# Mutating an antibody Fv against a bacterial DUF971 protein

An arginine, set where a strand gives way to a loop, was the landmark of this site on a bacterial DUF971 domain-containing protein. In the starting antibody Fv, aromatic and aliphatic side chains from CDR-H2, CDR-H3 and CDR-L3 gathered around it. All structures and binding outcomes here were predicted computationally, and none was measured.

Target: MIGCKSLQLKRLQRSSPNQISLQWDDGHLGITSLRTLRDACPCAGCKGETVLFQTYVPPPADTEIPGRYVLKGAETIGNYAMRLIWEDGHQEGIYTWEHLRSLCECEECIGRRRWQK

Starting Fv: VH: QVQLVQSGAEVKKPGSSVKVSCKASGGTFSDYYISWVRQAPGQGLEWMGGIFVINGTPNYAQKFQGRVTITADESTSTAYMELSSLRSEDTAVYYCARLWLEGFGGIVTFSYAFDIWGQGTTVTVSS VL: QSALTQPASVSASPGQSITISCTGTSSDVRIYSFVSWYQQHPGKAPKLLIFDVSKRASGVSHRFSGSKSGNTASLTISGLQAEDEADYYCSSLAAGMIFVFGTGTKVTVL

A model of the two together, with the target as the first chain:
Amino acid sequence: MIGCKSLQLKRLQRSSPNQISLQWDDGHLGITSLRTLRDACPCAGCKGETVLFQTYVPPPADTEIPGRYVLKGAETIGNYAMRLIWEDGHQEGIYTWEHLRSLCECEECIGRRRWQK
Amino acid sequence: QVQLVQSGAEVKKPGSSVKVSCKASGGTFSDYYISWVRQAPGQGLEWMGGIFVINGTPNYAQKFQGRVTITADESTSTAYMELSSLRSEDTAVYYCARLWLEGFGGIVTFSYAFDIWGQGTTVTVSS
Amino acid sequence: QSALTQPASVSASPGQSITISCTGTSSDVRIYSFVSWYQQHPGKAPKLLIFDVSKRASGVSHRFSGSKSGNTASLTISGLQAEDEADYYCSSLAAGMIFVFGTGTKVTVL
Repeated sequence: MIGCKSLQLKRLQRSSPNQISLQWDDGHLGITSLRTLRDACPCAGCKGETVLFQTYVPPPADTEIPGRYVLKGAETIGNYAMRLIWEDGHQEGIYTWEHLRSLCECEECIGRRRWQK
Repeated sequence: QVQLVQSGAEVKKPGSSVKVSCKASGGTFSDYYISWVRQAPGQGLEWMGGIFVINGTPNYAQKFQGRVTITADESTSTAYMELSSLRSEDTAVYYCARLWLEGFGGIVTFSYAFDIWGQGTTVTVSS
Repeated sequence: QSALTQPASVSASPGQSITISCTGTSSDVRIYSFVSWYQQHPGKAPKLLIFDVSKRASGVSHRFSGSKSGNTASLTISGLQAEDEADYYCSSLAAGMIFVFGTGTKVTVL
């Protein structure tokens, strides 16, 4: 191993009413809330702060556009990313595997971020 | 081909509990959300709750919160619905139904419709 | 309690078209974006006809079509046939993946 390996997503599944589960090729089983996913959309129009060093609880949803946090689907882009498709019509965000991994909200990933400064 | 096969009819007394099973075959059970829907005689369909099989997380309709318990056993590909404190108005046909979410690769859609239904289980509550 | 109201019954002669409405009062747009329609013959389990408002399930006749406008979804059955006599239910997703079924519509073929 032990050089740099490309991270690959193996499986994406809705696993609770407000989150998805992500299965990675390194064996990590991650979770990310739909709010975190939407608020971290990397497209130019959404150009929001990624919550990389903070808790995943964004400010209360006073930015509520109908359907903003309702995920309709995803489409793979090559072998490095996926596009998320939202009910509000938004689908400009292309989430690389690295970006998606950085959004993981499982207990292990939250703990790791809290120790990093 | 995916099928959901439910346990047989039950006759129960008021105050008791019933546990209905729903066995899946064909496909990958951990990918499913299994829902429970009941229909009293002459009445419409009533959603009770469901479960994300992958991690065993249930959710329930408000009306049934506290009386219904939904579980899944991946080793047997079987979901269960247990309804406690039975009353005569719980007499109904109980259906399980699948919401299948695509895995990964190409286009994944999160359809929120029930494409496969079990045959139904009649539960009769009488003294 | 159902948030989706349907007419109790609709009838028409063979070959005619009918439309079944499914109207909600919720301000949550999700209840109108994931509408599905089910057909149920007496003594049988429901069968999915339409999902995501207007997409036909596999093997479902093109005589069935779905649409929405505002807080109302509609199922249209064109070229009505005797076997279309059944109960029809709309369903949708509310907040937190809470599902609701409409009140149901009995279709009678005259």

Binder residues carry H: or L: for the heavy or light chain, while target residues, such as that arginine, Arg14, have no prefix. Numbering is sequential along each chain. Each mutant was made from and compared with the baseline, the best design up to then.

## H:I107P, H:T109F and L:G96D

Together, H:I107P, H:T109F and L:G96D were predicted to strengthen binding greatly, and became the baseline. In CDR-L3, L:Gly96 had only grazed Pro17, whereas the aspartate formed a salt bridge with Arg14, lay against Asn18 and hydrogen-bonded to its backbone. In CDR-H3, H:Pro107 largely gave up the isoleucine's packing on Glu75, while H:Phe109 reached Glu75 and Ile85, which the threonine had not. Pairing the arginine's charge plausibly helped, though the mutations were not separated.

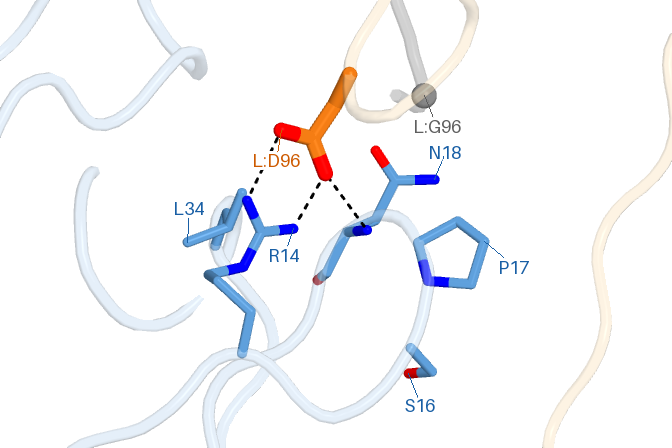
L:G96D near Arg14 and Asn18, with the old binder laid onto the new pose, the old side chain gray, the new orange and target residues blue. These views use one predicted model apiece and draw its polar contacts as dashes; the description keeps to bonds found in a majority of the models.

## H:G103F and L:L93V

The pair H:G103F and L:L93V was computed to be unfavorable and was dropped. Where the CDR-H3 glycine had brushed Leu12, phenylalanine made a backbone hydrogen bond to it and packed against Leu12, Gln13 and Leu71. In CDR-L3, valine lost the leucine's faint touch on Val70. Losses elsewhere, including the bond from L:Asp96 to Asn18, may have outweighed the new packing.

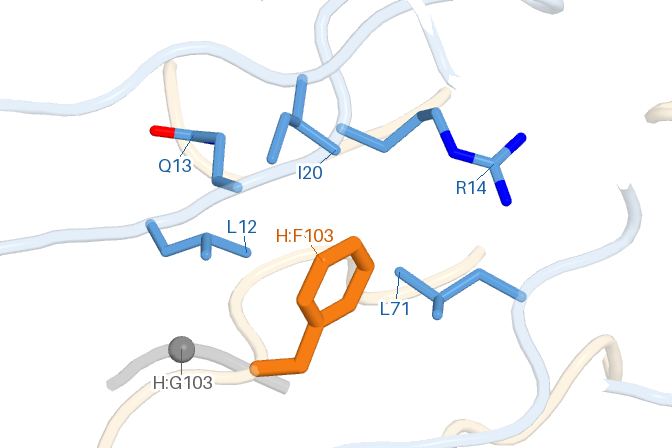
H:G103F beside Leu12, Gln13 and Leu71.

## H:Y112E and L:M97D

H:Y112E with L:M97D was predicted to weaken binding severely, so the baseline stood. H:Tyr112 in CDR-H3 had hydrogen-bonded to Arg14 and the Leu71 backbone, and L:Met97 in CDR-L3 had rested on Arg14 and Pro17. The mutant could not be placed reliably, leaving its contacts unknown. Presumably carboxylates could not replace the tyrosine's reach and the methionine's nonpolar surface, even beside an arginine.

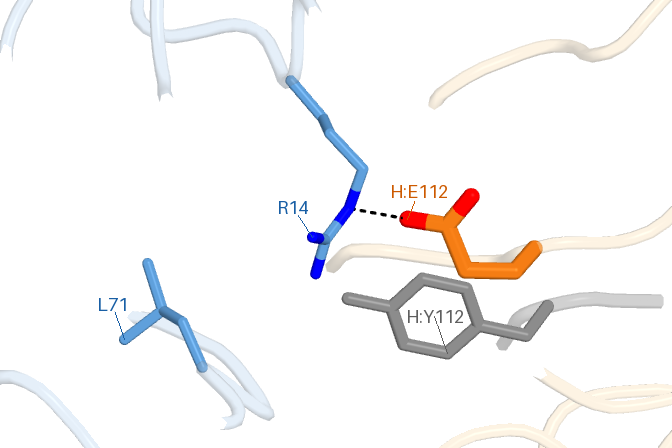
H:Y112E with Arg14 and Leu71.

## L:I98V

L:I98V left predicted binding essentially unchanged and was not kept. Neither side chain at this CDR-L3 position engaged the target consistently. A salt bridge from H:Glu102 to Arg11 and a backbone bond from H:Gly103 to Leu12 appeared elsewhere, without evident benefit.

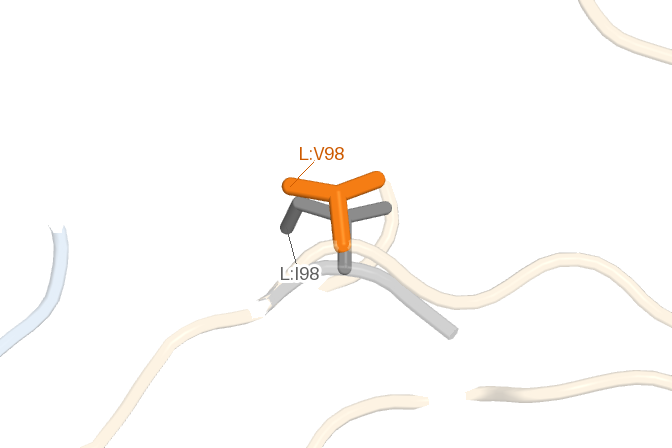
L:I98V, with no target residue near enough to draw.

## H:L101I

H:L101I was computed to be neutral, and the leucine stayed. Both isomers packed against Arg14 from CDR-H3, suggesting that either shape supplied enough nonpolar surface. H:Phe109 came off Glu75 at no apparent cost.

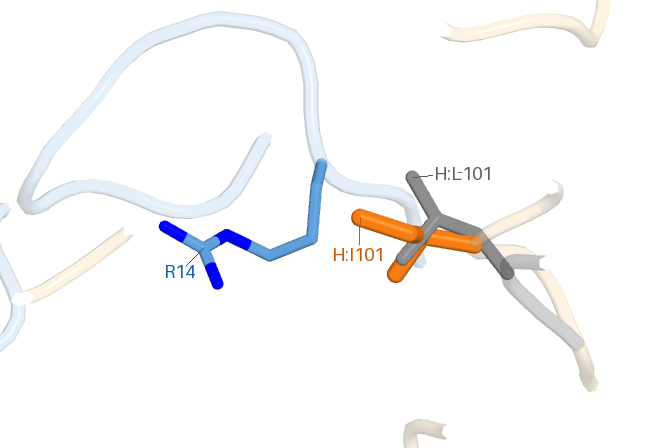
H:L101I beside Arg14.

## H:S30A and H:T57I

Combining H:S30A and H:T57I made little difference to predicted binding, and neither was retained. Alanine removed a marginal CDR-H1 contact with Gln13. In CDR-H2, threonine had leaned on Ser16, while isoleucine merely skimmed Ser15 through Pro17. These contacts seemed to contribute little.

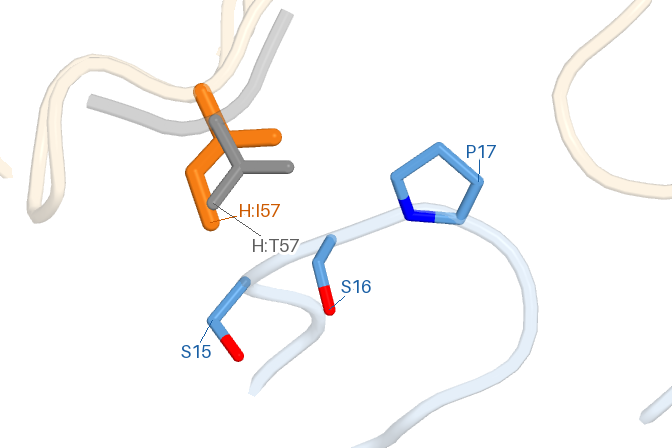
H:T57I alongside Ser15, Ser16 and Pro17.

## L:Y32S

On its own, L:Y32S was predicted to strengthen binding, and it joined the baseline. The CDR-L1 tyrosine had packed against Glu87, which serine hardly reached. L:Arg30 now formed a salt bridge with Glu87, and L:Ser33 traded its hydrogen bond to that residue for packing. Removing the ring probably let the arginine approach the carboxylate.

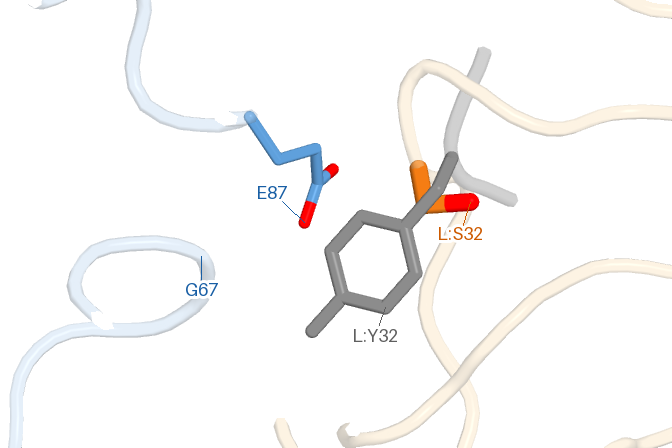
L:Y32S near Gly67 and Glu87.

## H:G106T and H:P107D

The CDR-H3 mutations H:G106T and H:P107D were computed to be favorable and were carried forward. Glycine and proline had made only glancing contacts around Ala74. H:Thr106 packed against Leu9 and Met82 and hydrogen-bonded to Thr76, while H:Asp107 bonded to both the side chain and backbone of Thr76. H:Gly105 gained a backbone bond to Leu12, although H:Phe104 left Leu9 and Lys10. Short polar side chains appeared to suit this strand's available hydrogen-bonding groups.

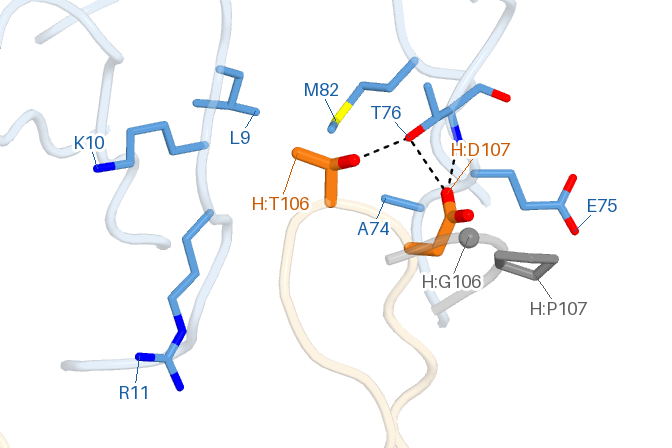
H:G106T and H:P107D near Leu9, Thr76 and Met82, with the old binder laid onto the new pose.

## H:F109D

With H:F109D, predicted binding stayed about level, and the baseline was unchanged. The ring's packing on Glu75 disappeared, and aspartate only brushed Lys72 and Gly73. Either that packing mattered little, or new contacts such as H:Val108 on Gly73 compensated.

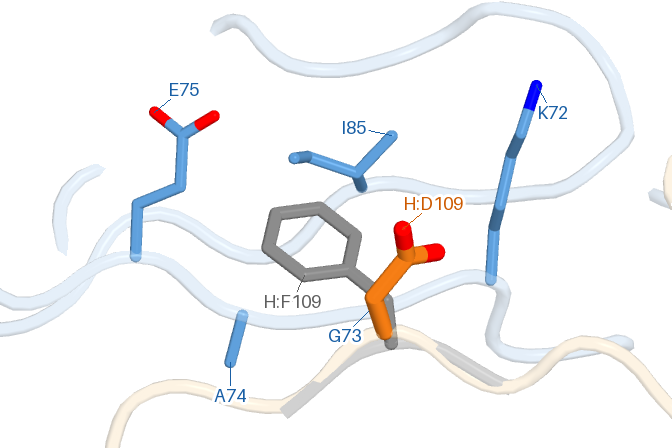
H:F109D near Lys72, Gly73 and Glu75.

## H:T106G, H:D107I and L:D96N

The mutant carrying H:T106G, H:D107I and L:D96N was predicted to weaken binding and was set aside. The hydrogen bonds to Thr76 vanished as H:Gly106 bonded to the Leu12 backbone and H:Ile107 settled on Leu12 and Met82. H:Val108 switched its backbone partner from Ala74 to Leu12, suggesting a displaced loop. Neutral L:Asn96 left Arg14 and Asn18 for Tyr69 and Val70. The shifted loop, the lost salt bridge or both could have been responsible.

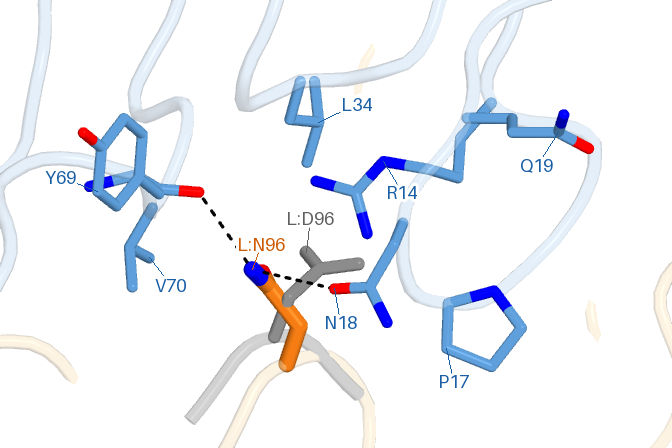
L:D96N with Arg14, Asn18, Tyr69 and Val70.

## H:D107Y

H:D107Y alone was computed to be unfavorable, so aspartate remained. Tyrosine lay against Glu75 but lost the aspartate's hydrogen bonds to Thr76. Neighboring H:Thr106 came off Leu9 and exchanged its side-chain bond to Thr76 for a backbone one. Aromatic packing seemed a poor substitute for the compact polar network.

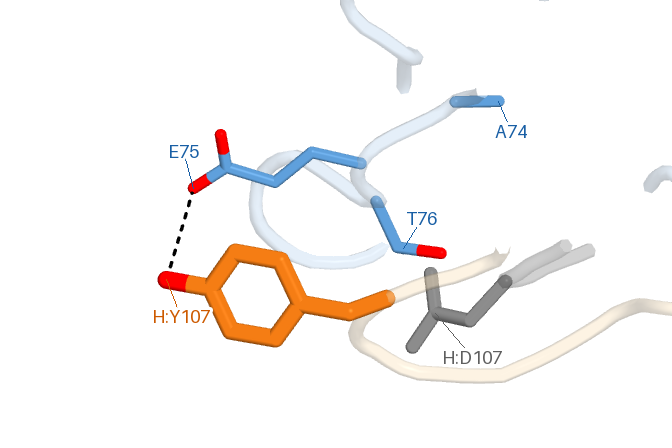
H:D107Y beside Ala74, Glu75 and Thr76.

## H:F109Y

No clear change in binding was predicted for H:F109Y, which was not adopted. Tyrosine preserved the packing on Glu75 and added a hydrogen bond to it, perhaps merely replacing one to water.

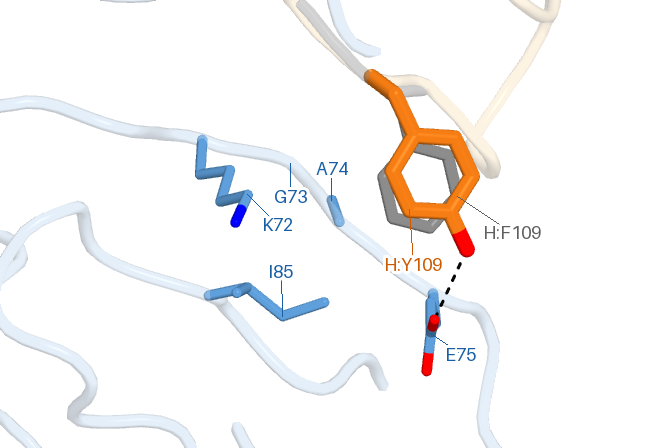
H:F109Y near Glu75 and Ile85.

## L:A95G and L:D96Y

L:A95G plus L:D96Y was computed to be strongly unfavorable and was discarded. Neither L:Ala95 nor its replacement held a stable target contact. L:Tyr96 packed against Pro17 and Val70, abandoning the aspartate's salt bridge to Arg14 and contacts with Asn18 and Leu34. The bridge from L:Arg30 to Glu87 also broke. Lost charge pairing was a likely cause, though glycine may also have loosened CDR-L3.

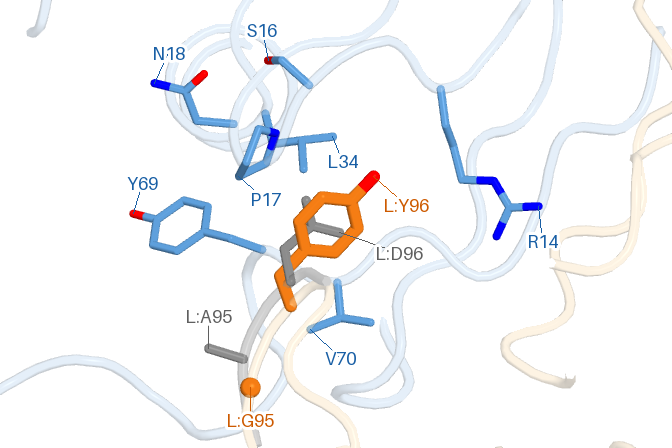
L:D96Y and L:A95G with Arg14, Pro17, Asn18 and Val70.

## H:T106Q and H:Y112V

Introducing H:T106Q and H:Y112V was predicted to weaken binding sharply, and the baseline held. Glutamine only grazed Ala74, forfeiting the threonine's contacts with Leu9, Met82 and Thr76. Valine, short and without a hydroxyl, lost the tyrosine's hydrogen bonds to Arg14 and Leu71 and its packing on Val70. Either loss could have dominated.

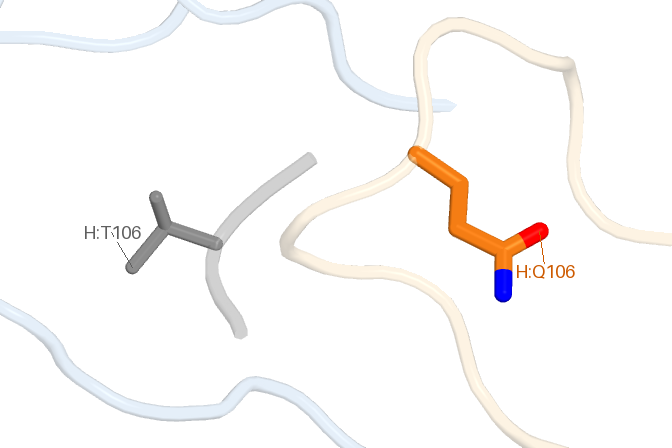
H:T106Q, with the old binder laid onto the new pose and no target residue near enough to draw.

## H:T106G, H:D107I and L:R30G

The combination of H:T106G, H:D107I and L:R30G was computed to be highly unfavorable and was rejected. H:Gly106 and H:Ile107 again contacted Leu12 instead of Thr76, and H:Val108 again left Ala74. L:Gly30 offered nothing in place of the arginine's packing on Pro66 and salt bridge to Glu87. The drop exceeded that of the same heavy-chain pair with L:D96N, hinting that the arginine mattered.

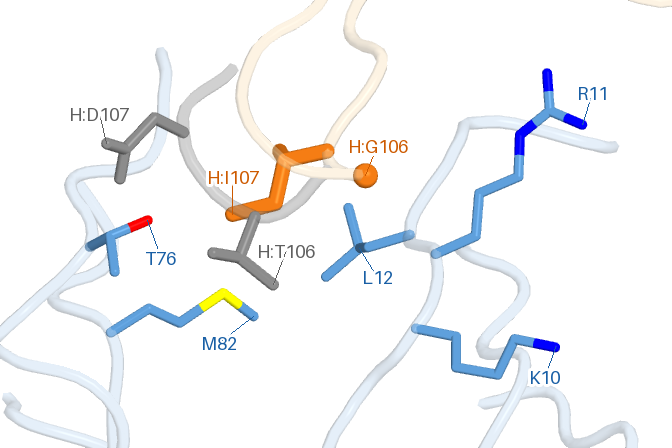
H:T106G and H:D107I near Leu12, Thr76 and Met82, with the old binder laid onto the new pose.

## The resulting Fv

The best design carried H:G106T, H:I107D, H:T109F, L:Y32S and L:G96D. Together these were predicted to strengthen binding greatly over the start, with a confidently modelled interface.

Final Fv: VH: QVQLVQSGAEVKKPGSSVKVSCKASGGTFSDYYISWVRQAPGQGLEWMGGIFVINGTPNYAQKFQGRVTITADESTSTAYMELSSLRSEDTAVYYCARLWLEGFGTDVFFSYAFDIWGQGTTVTVSS VL: QSALTQPASVSASPGQSITISCTGTSSDVRISSFVSWYQQHPGKAPKLLIFDVSKRASGVSHRFSGSKSGNTASLTISGLQAEDEADYYCSSLAADMIFVFGTGTKVTVL

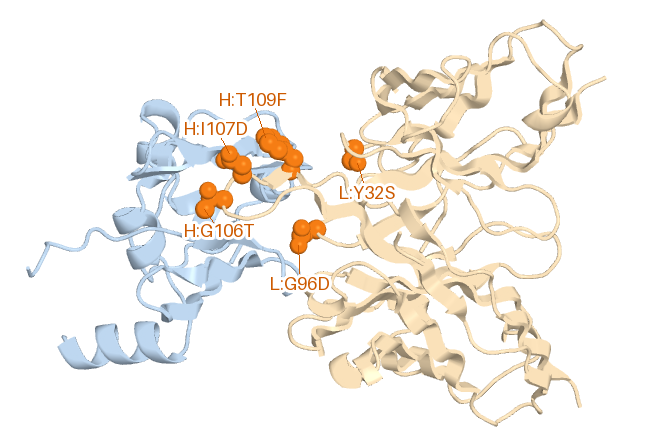
The whole final complex, with the target pale blue, the binder pale orange and side chains that differ from the start as orange spheres.

## What this target wanted

The predictions favored surrounding Arg14 with mixed chemistry: a carboxylate at L:Asp96, a hydrogen-bonding aromatic at H:Tyr112, and nonpolar packing from H:Phe52, H:Phe110 and L:Met97, although none of these was mutated alone. At Thr76 they favored short polar side chains, H:Thr106 and H:Asp107, with the backbones of H:Val108 and H:Phe110 paired to Ala74 and Lys72. Near Glu87 they preferred a positive L:Arg30 and a small L:Ser32.

H:Phe109 tolerated aspartate or tyrosine, and H:Leu101 and L:Ile98 accepted conservative swaps. The predictions argued against bulky replacements for H:Asp107, against combinations that removed H:Tyr112, and against gaining packing at the expense of the polar contacts to Arg14, Thr76 and Glu87.